# A minibinder against ribosome maturation factor RimM

The target is bacterial RimM, with the sequence: MRGGFGFVKMTKTQRIPLAKIASPHGVKGLVKIFPFGEDIELLESMDVYADDTPVKITLKNALGKFILAEIDIIQSREDAEKWSGTELCVDQDALPAIDEDDTYYYHDLIGLKAADETGQEIGSVIAVDNYGAGDLLEIRKNSGEKFLLPFTDEHVPTVDIEAGTVTIIPMEEL

The starting binder is: QPEPGVIYRITFENRFGQRVVYIFREEDGRFFVSQYINGEEQFDVPIDTKEDLDVIARAVLRYAKKYGKNYRFER

The predicted pose of the binder on its target:
């Protein structure tokens, strides 16, 4: 078993990205992080990795759609620039047991075919938007018209990356 | 009474103790959403349709109810 190709796949903990280091903020090593979802506070309570490097993160405040953070290995603007673009991940087995976390990378969502609950194709996902209050899918209809849809279980009950499809339910009027 | 042009205003205190204000407005047939944090404008961006403006407002209100304190919704 040891040293064989199968051995490299013993119990493997899958790492789930929760945010990205987007850019430096100032000269003291603060960074803007871009959250991939609404559960960003997990970054302060869990074991977090930047690539394979363990890090400790303190969230400071909101700044538009970003959150400012201190990260222990980042102490200068030069450090922050070096780490920009790096995902901040947690081990999947450390996530809460209640599965509210169908976590998806933005690029995996873009290009999915959007269909209604009967399976009829309506259009495709062309972007993921965020206005500081959670993700919205931007969907282009086959007619060329575009609309926004909240990326929630209520409006997006099914995401099938392997099939390349997403099932959507229209918004109620506000 | 909402101010002229303002369709919705959503206000809440976020987890950091910052006061967040979203303004959803129409000017000359165009729609906009703006965000202020502690009085400082973070963004002011155009939105293509009233329907999309409403989608964003609903998302913000749901976020404010779930994660905010002392939320207010004015329409």
């Amino acid at each position: 078993m040891r040293g064989g190709f199968g051995f490299v796949k013993m119990t493997k903990t899958q790492r789930i990205p929760l945010a990205k280091i987007a850019s430096p903020h100032g000269v003291k090593g603060l960074v803007k992080i871009f959250p991939f979802g609404e559960d960003i506070e997990l970054l302060e309570s869990m074991d977090v990795y930047a690539d394979d490097t363990p890090v400790k993160i303190t969230l400071k405040n909101a700044l538009g759609k970003f959150i400012l953070a201190e990260i222990d290995i980042i102490q200068s603007r030069e450090d922050a620039e070096k780490w920009s673009g790096t995902e901040l991940c947690v081990d999947q087995d450390a996530l809460p047991a209640i599965d509210e976390d169908d976590t998806y990378y933005y690029h995996d969502l873009i290009g999915l075919k959007a269909a209604d609950e009967t399976g009829q194709e309506i259009g495709s996902v062309i972007a993921v938007d965020n206005y500081g209050a959670g993700d919205l899918l931007e969907i282009r209809k086959n007619s060329g018209e575009k609309f926004l849809l909240p990326f929630t279980d209520e409006h997006v009950p099914t995401v099938d990356i392997e099939a390349g499809t997403v099932t959507i339910i229209p918004m109620e009027e506000l | 009474q909402p101010e002229p042009g303002v369709i919705y205003r959503i206000t809440f205190e976020n987890r950091f103790g910052q006061r967040v204000v979203y303004i959803f407005r129409e000017e000359d047939g165009r729609f906009f959403v703006s965000q202020y944090i502690n009085g400082e404008e973070q963004f002011d961006v155009p939105i293509d349709t009233k329907e999309d403006l409403d989608v964003i407002a609903r998302a913000v209100l749901r976020y404010a109810k779930k994660y905010g304190k002392n939320y207010r919704f004015e329409r």

All structures and effects described here are computed predictions, untested by experiment.

## The helix and sheet contacts

Y8R+Y63R replaces two tyrosines in the starting binder, which is the first template. Tyr8 rests on the target's Leu174, and Tyr63 on its Glu38 and Ala133. The mutant ranks far lower, with no reliable binding pose predicted. Arginine may be a poor stand-in for a flat ring, though either substitution could be responsible.

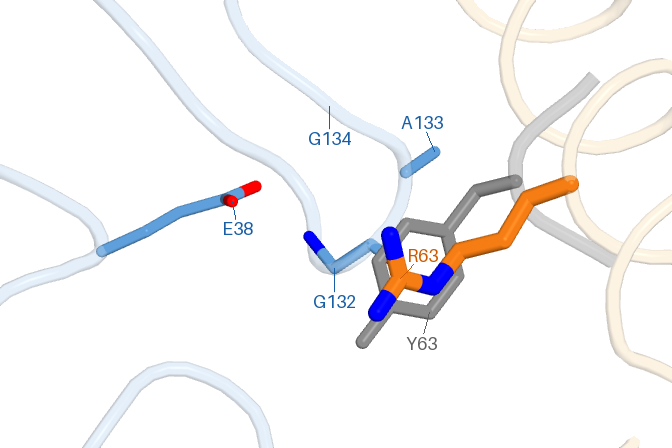
Y63R near target Glu38 and Ala133, with the old side chain gray, the new one orange and target residues blue. Here and below, any dashes link polar atoms that lie close in one sampled model; the text counts only contacts that most of the models share.

Q18E+F43S alters the binder's sheet, where Gln18 touches target Asn61 and hydrogen-bonds to the Ala62 backbone, and Phe43 lies against target Tyr131. This pair also ranks far lower, and its placement is uncertain. Glutamate lacks glutamine's side-chain hydrogen-bond donor, and serine offers little nonpolar surface, so both losses may matter.

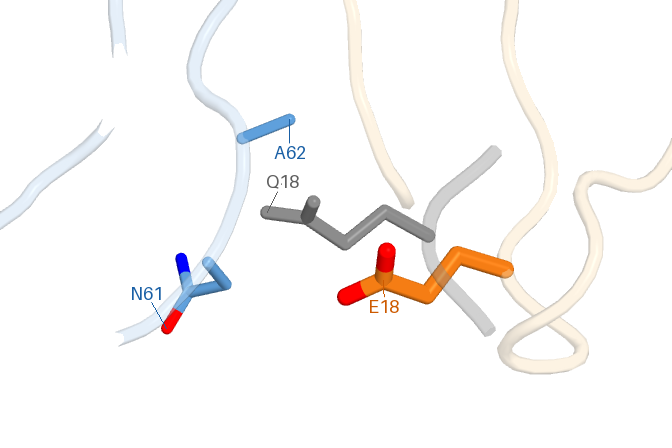
Q18E beside target Asn61 and Ala62.

Q35D+Y63R changes binder Gln35, which lies over target Gly64, and again removes the ring that meets Glu38 and Ala133. The mutant ranks far lower and finds no convincing pose. Two such results cast suspicion on Y63R, although it is never tested alone.

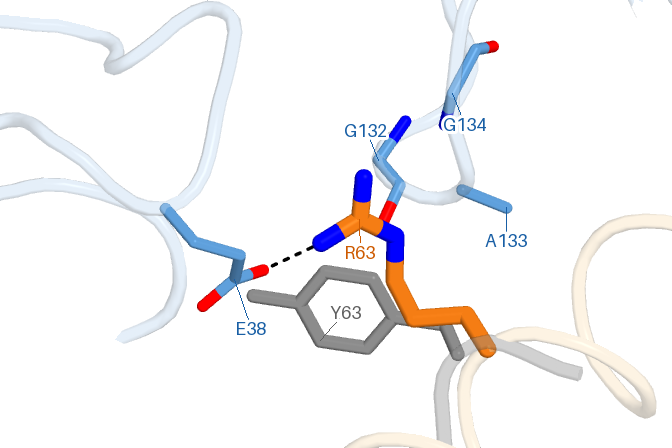
Y63R with target Glu38 and Gly132 to Gly134.

In Y22R+K66N+R75H, the outgoing Tyr22 and Arg75 hydrogen-bond to the backbones of target Tyr131 and Leu174, respectively, while Lys66 only grazes target Glu38. The ranking is far lower. Without a dependable pose, the loss of these backbone bonds is only a possible cause.

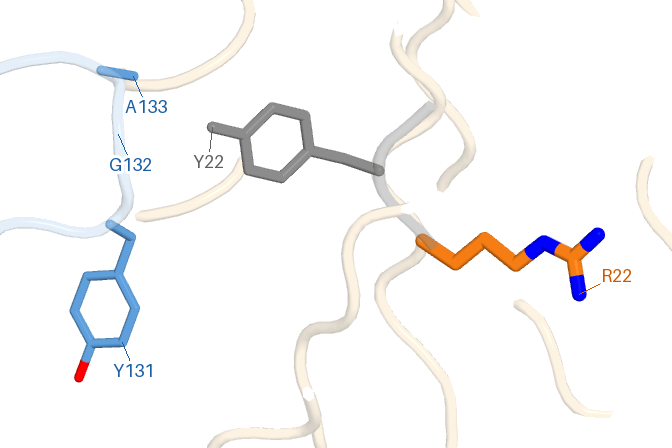
Y22R, overlaid on the template's pose, near target Tyr131 to Ala133.

Q18N+Q35R replaces the binder glutamines that meet target Asn61, Ala62 and Gly64. The mutant ranks lower. Neither new residue keeps a stable contact, and binder Phe16 and Gln42 lose their packing on target Ala62 and Gly64. Asparagine may be too short, or arginine too bulky, for this close approach to the backbone.

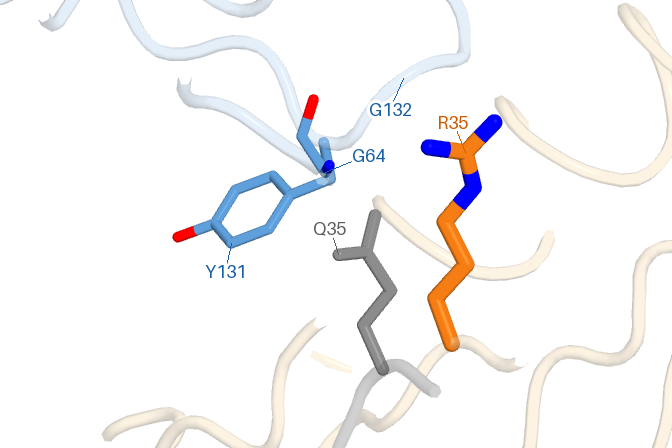
Q35R with target Gly64, Tyr131 and Gly132.

## The helix against Leu148 and Met171

D52N+R58L removes two charges from the binder's helix. Asp52 packs against target Phe147 and Leu148 and bonds to the latter's backbone. Arg58 forms a salt bridge with target Glu154, hydrogen-bonds to His155, and leans on Met171 and Leu174. The mutant ranks higher and becomes the template. Asn52 keeps the old contacts, Leu58 keeps only the nonpolar ones, and binder Gln18 adds packing on target Ala62. The arginine's polar bonds appear dispensable, perhaps because leucine better suits this greasy patch.

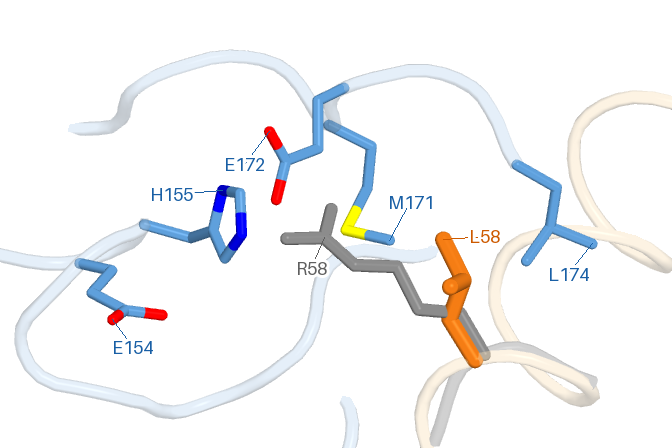
R58L among target Glu154, His155, Met171 and Leu174.

N52D+R62A restores aspartate beside target Phe147 and Leu148 and removes binder Arg62, which pairs with target Glu38. It ranks about level with the template, which stays. Asp52 retains the Leu148 backbone bond but leaves Phe147, and Ala62 makes no lasting contact. Unless the effects cancel, neither the amide nor the salt bridge matters much.

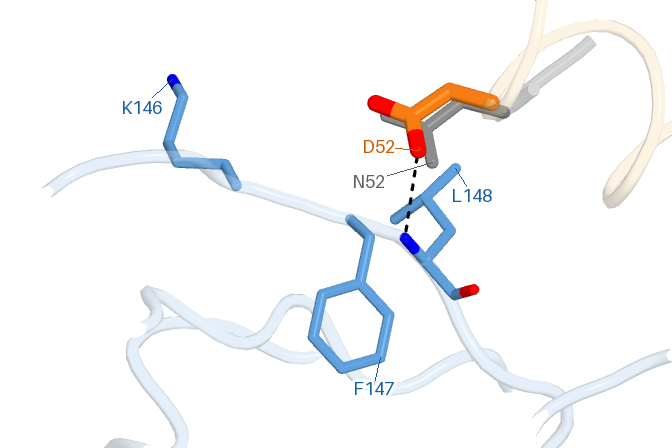
N52D beside target Lys146, Phe147 and Leu148.

D54A+V55E changes Asp54, which touches target Leu174, and Val55, which sits against target Leu148, Leu149, Pro150 and Met171. Ranking higher, this mutant is the new template. Ala54 scarcely reaches Leu174, while Glu55 packs on Phe147 and Met171 and bonds to the Leu148 backbone. Binder Asn52 shifts its bond to the target's Lys146 backbone, and binder Asp48 gains a salt bridge with that lysine. The gain may come from this rearrangement or from removing a charge beside Leu174.

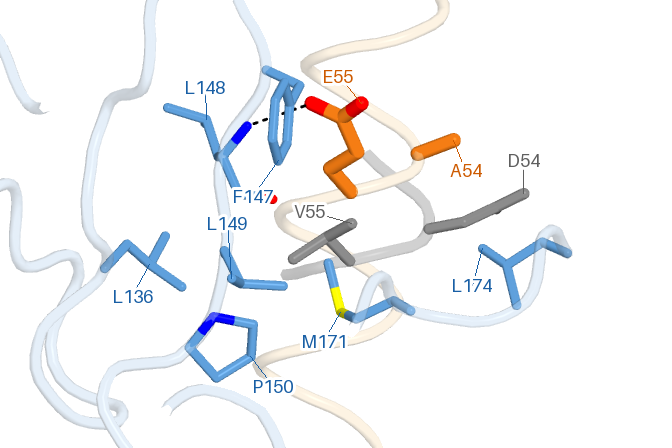
V55E and D54A near target Phe147 to Pro150, Met171 and Leu174.

E55Y+R75K replaces that glutamate, with its Leu148 backbone bond, and the binder's terminal arginine, now only brushing target Leu174. The mutant ranks far lower. Yet Tyr55 packs on target Leu148 through Pro150 and Met171, and Tyr55 and Lys75 bond to the backbones of Met171 and Leu174, respectively. Binder Asn52 returns to Leu148, and both links to target Lys146 vanish. The ring may crowd the site, but the contacts alone do not explain so large a drop.

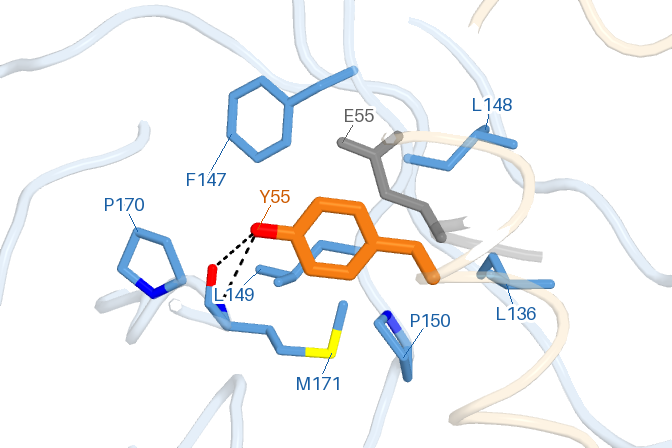
E55Y among target Phe147 to Pro150 and Met171.

## The acidic edge and the nonpolar center

R15Q+A59N changes binder Arg15, here salt-bridged to target Glu41, and Ala59, which lightly touches target Leu136, Pro150 and Met171. The result ranks far lower, with no trustworthy pose. A larger, polar asparagine may fit badly in the alanine's nonpolar surroundings, though losing the arginine could contribute.

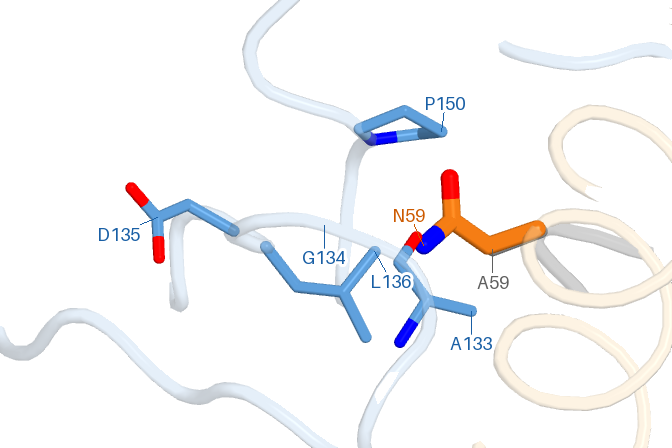
A59N, overlaid on the template's pose, near target Gly134, Leu136 and Pro150.

F43L+E55A replaces the binder's Phe43, against target Tyr131, and Glu55, against target Phe147, Leu148 and Met171. The mutant ranks higher and is carried forward. Leu43 touches target Lys65 as well as Tyr131, and Ala55 packs on Leu148 and Met171. Binder Tyr22 gains packing on target Tyr131 and Ala133, plus a bond to the Ala133 backbone. The Lys146 links disappear, as does a bond from binder Tyr67 to target Glu38. Smaller side chains may let the surfaces settle together.

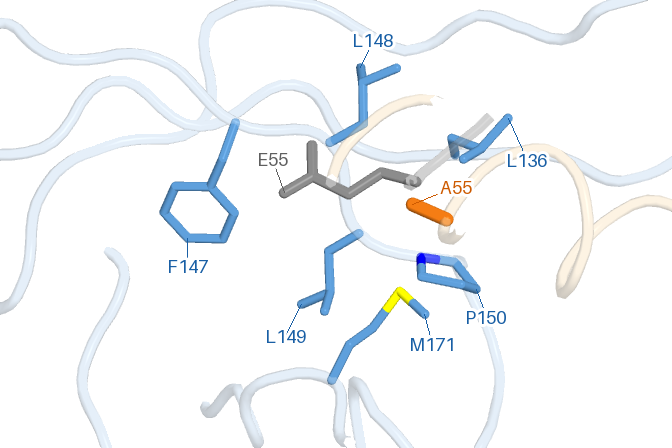
E55A among target Leu136, Leu148, Pro150 and Met171.

R15Y+A54Y introduces two rings. In this template, Arg15 packs on target Ile40 and Glu41 and pairs with Glu44, while Ala54 skims target Met171 and Leu174. The ranking is essentially unchanged, and the template is kept. Tyr15 preserves the packing and hydrogen-bonds to Glu44, and Tyr54 rests on Leu174. Position 15 apparently does not require a charge.

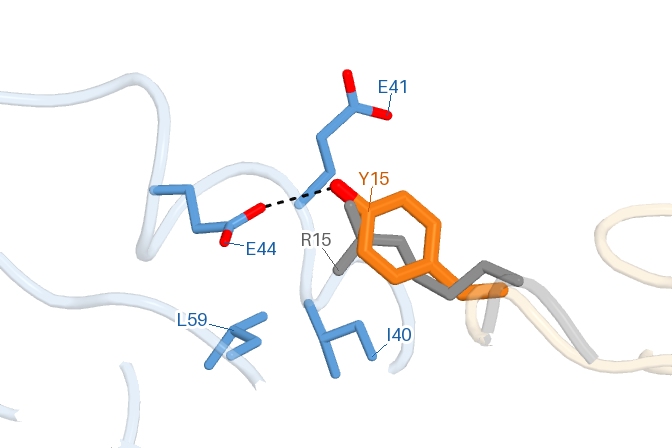
R15Y near target Ile40, Glu41 and Glu44.

I47T+Y67N shrinks binder Ile47, which contacts target Tyr131, and Tyr67, which covers target Glu38 and Asp39. This mutant ranks lower. Thr47 leaves Tyr131 and only grazes target Leu148, while Asn67 hardly reaches Glu38. Both replacements seem too small to maintain the packing.

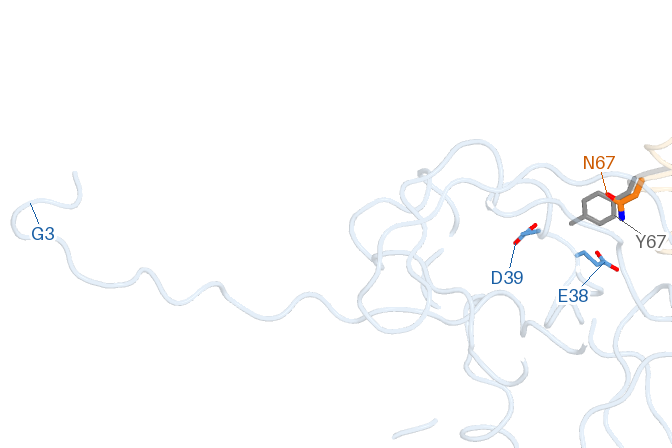
Y67N beside target Glu38 and Asp39.

Q18N+A55L+L58Y shortens the glutamine at target Asn61 and Ala62 and enlarges two helix residues: Ala55, on target Leu148 and Met171, and Leu58, on target Pro150, Met171 and Leu174. It ranks far lower. Leu55 adds target Phe147, and Tyr58 reaches Glu172 and bonds to His155, but the binder shifts. Asn18 again makes no stable contact, and binder Tyr22 trades its Tyr131 packing and Ala133 contacts for a bond to the target's Gly132 backbone. Extra bulk on the helix may displace the sheet, though Q18N is also suspect.

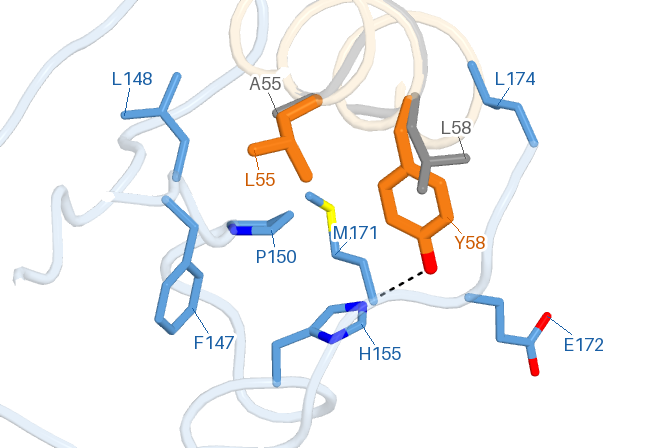
L58Y and A55L, with the template overlaid on the mutant's pose, near target Leu148, His155 and Met171.

R15Y+R62E+Y67K changes Arg15, at target Ile40, Glu41 and Glu44; Arg62, now touching target Thr152 and paired with Glu154; and Tyr67, on target Glu38 and Asp39. The mutant ranks higher and replaces the template. Tyr15 again hydrogen-bonds to Glu44, and Glu62 keeps only Thr152. Lys67 packs on Glu38 and forms salt bridges with target Asp39 and Glu41, while binder Lys66 pairs with Glu38. Matching lysines to this acidic patch is a plausible reason, although no substitution is isolated.

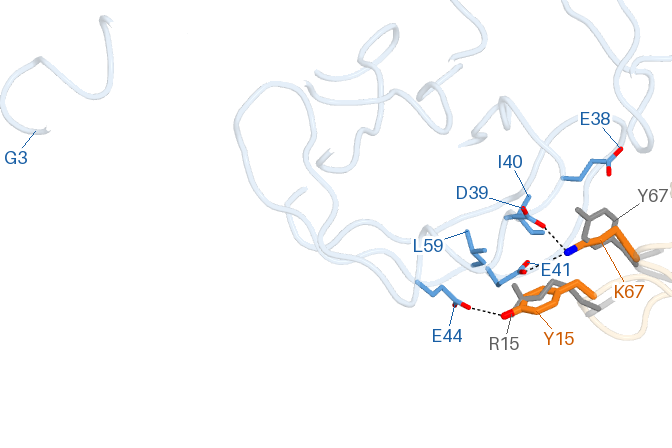
R15Y and Y67K near target Glu38 to Glu41 and Glu44.

## The complete interface

This last mutant is the best overall, ranking far higher than the starting binder, with a confidently predicted interface. It carries R15Y+F43L+D52N+D54A+V55A+R58L+R62E+Y67K.

Its sequence is: QPEPGVIYRITFENYFGQRVVYIFREEDGRFFVSQYINGEEQLDVPIDTKENLAAIALAVLEYAKKKGKNYRFER

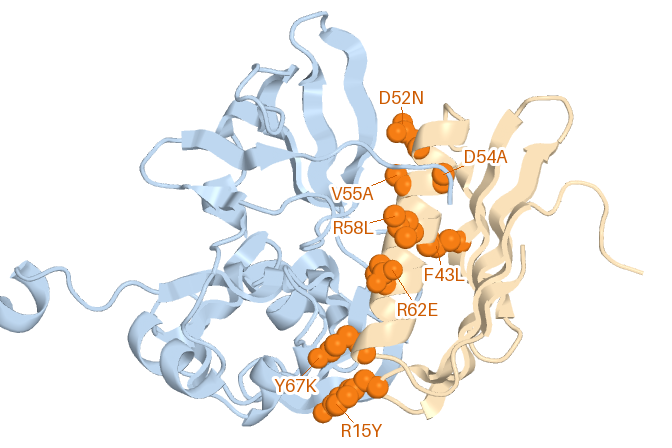
The final complex, with the target pale blue, the binder pale orange and side chains that differ from the start as orange spheres.

The predictions favor nonpolar packing around target Tyr131, supplied by binder Val33, Leu43, Val45, Ile47 and Ile56, with Tyr22 bonding to the nearby backbone. Along target Asn61 to Gly64, they favor keeping the backbone-bonding glutamines at binder positions 18, 35 and 42, beside the broad contact made by Phe16.

Against target Leu136, Leu148, Pro150 and Met171, the preferred helix has alanine at 55 and 59 and leucine at 58, although glutamate is also accommodated at 55. Binder position 52 reaches the target backbone with either asparagine or aspartate. At the acidic edge, the predictions favor binder Tyr63, lysines at 66 and 67, and tyrosine or arginine at 15.

Combinations that put large hydrophobic residues at 55, small polar ones at 43 or 47, asparagine at 18 or 59, or arginine in place of the interface tyrosines all rank lower. The predictions favor avoiding them, even when a substitution adds contacts.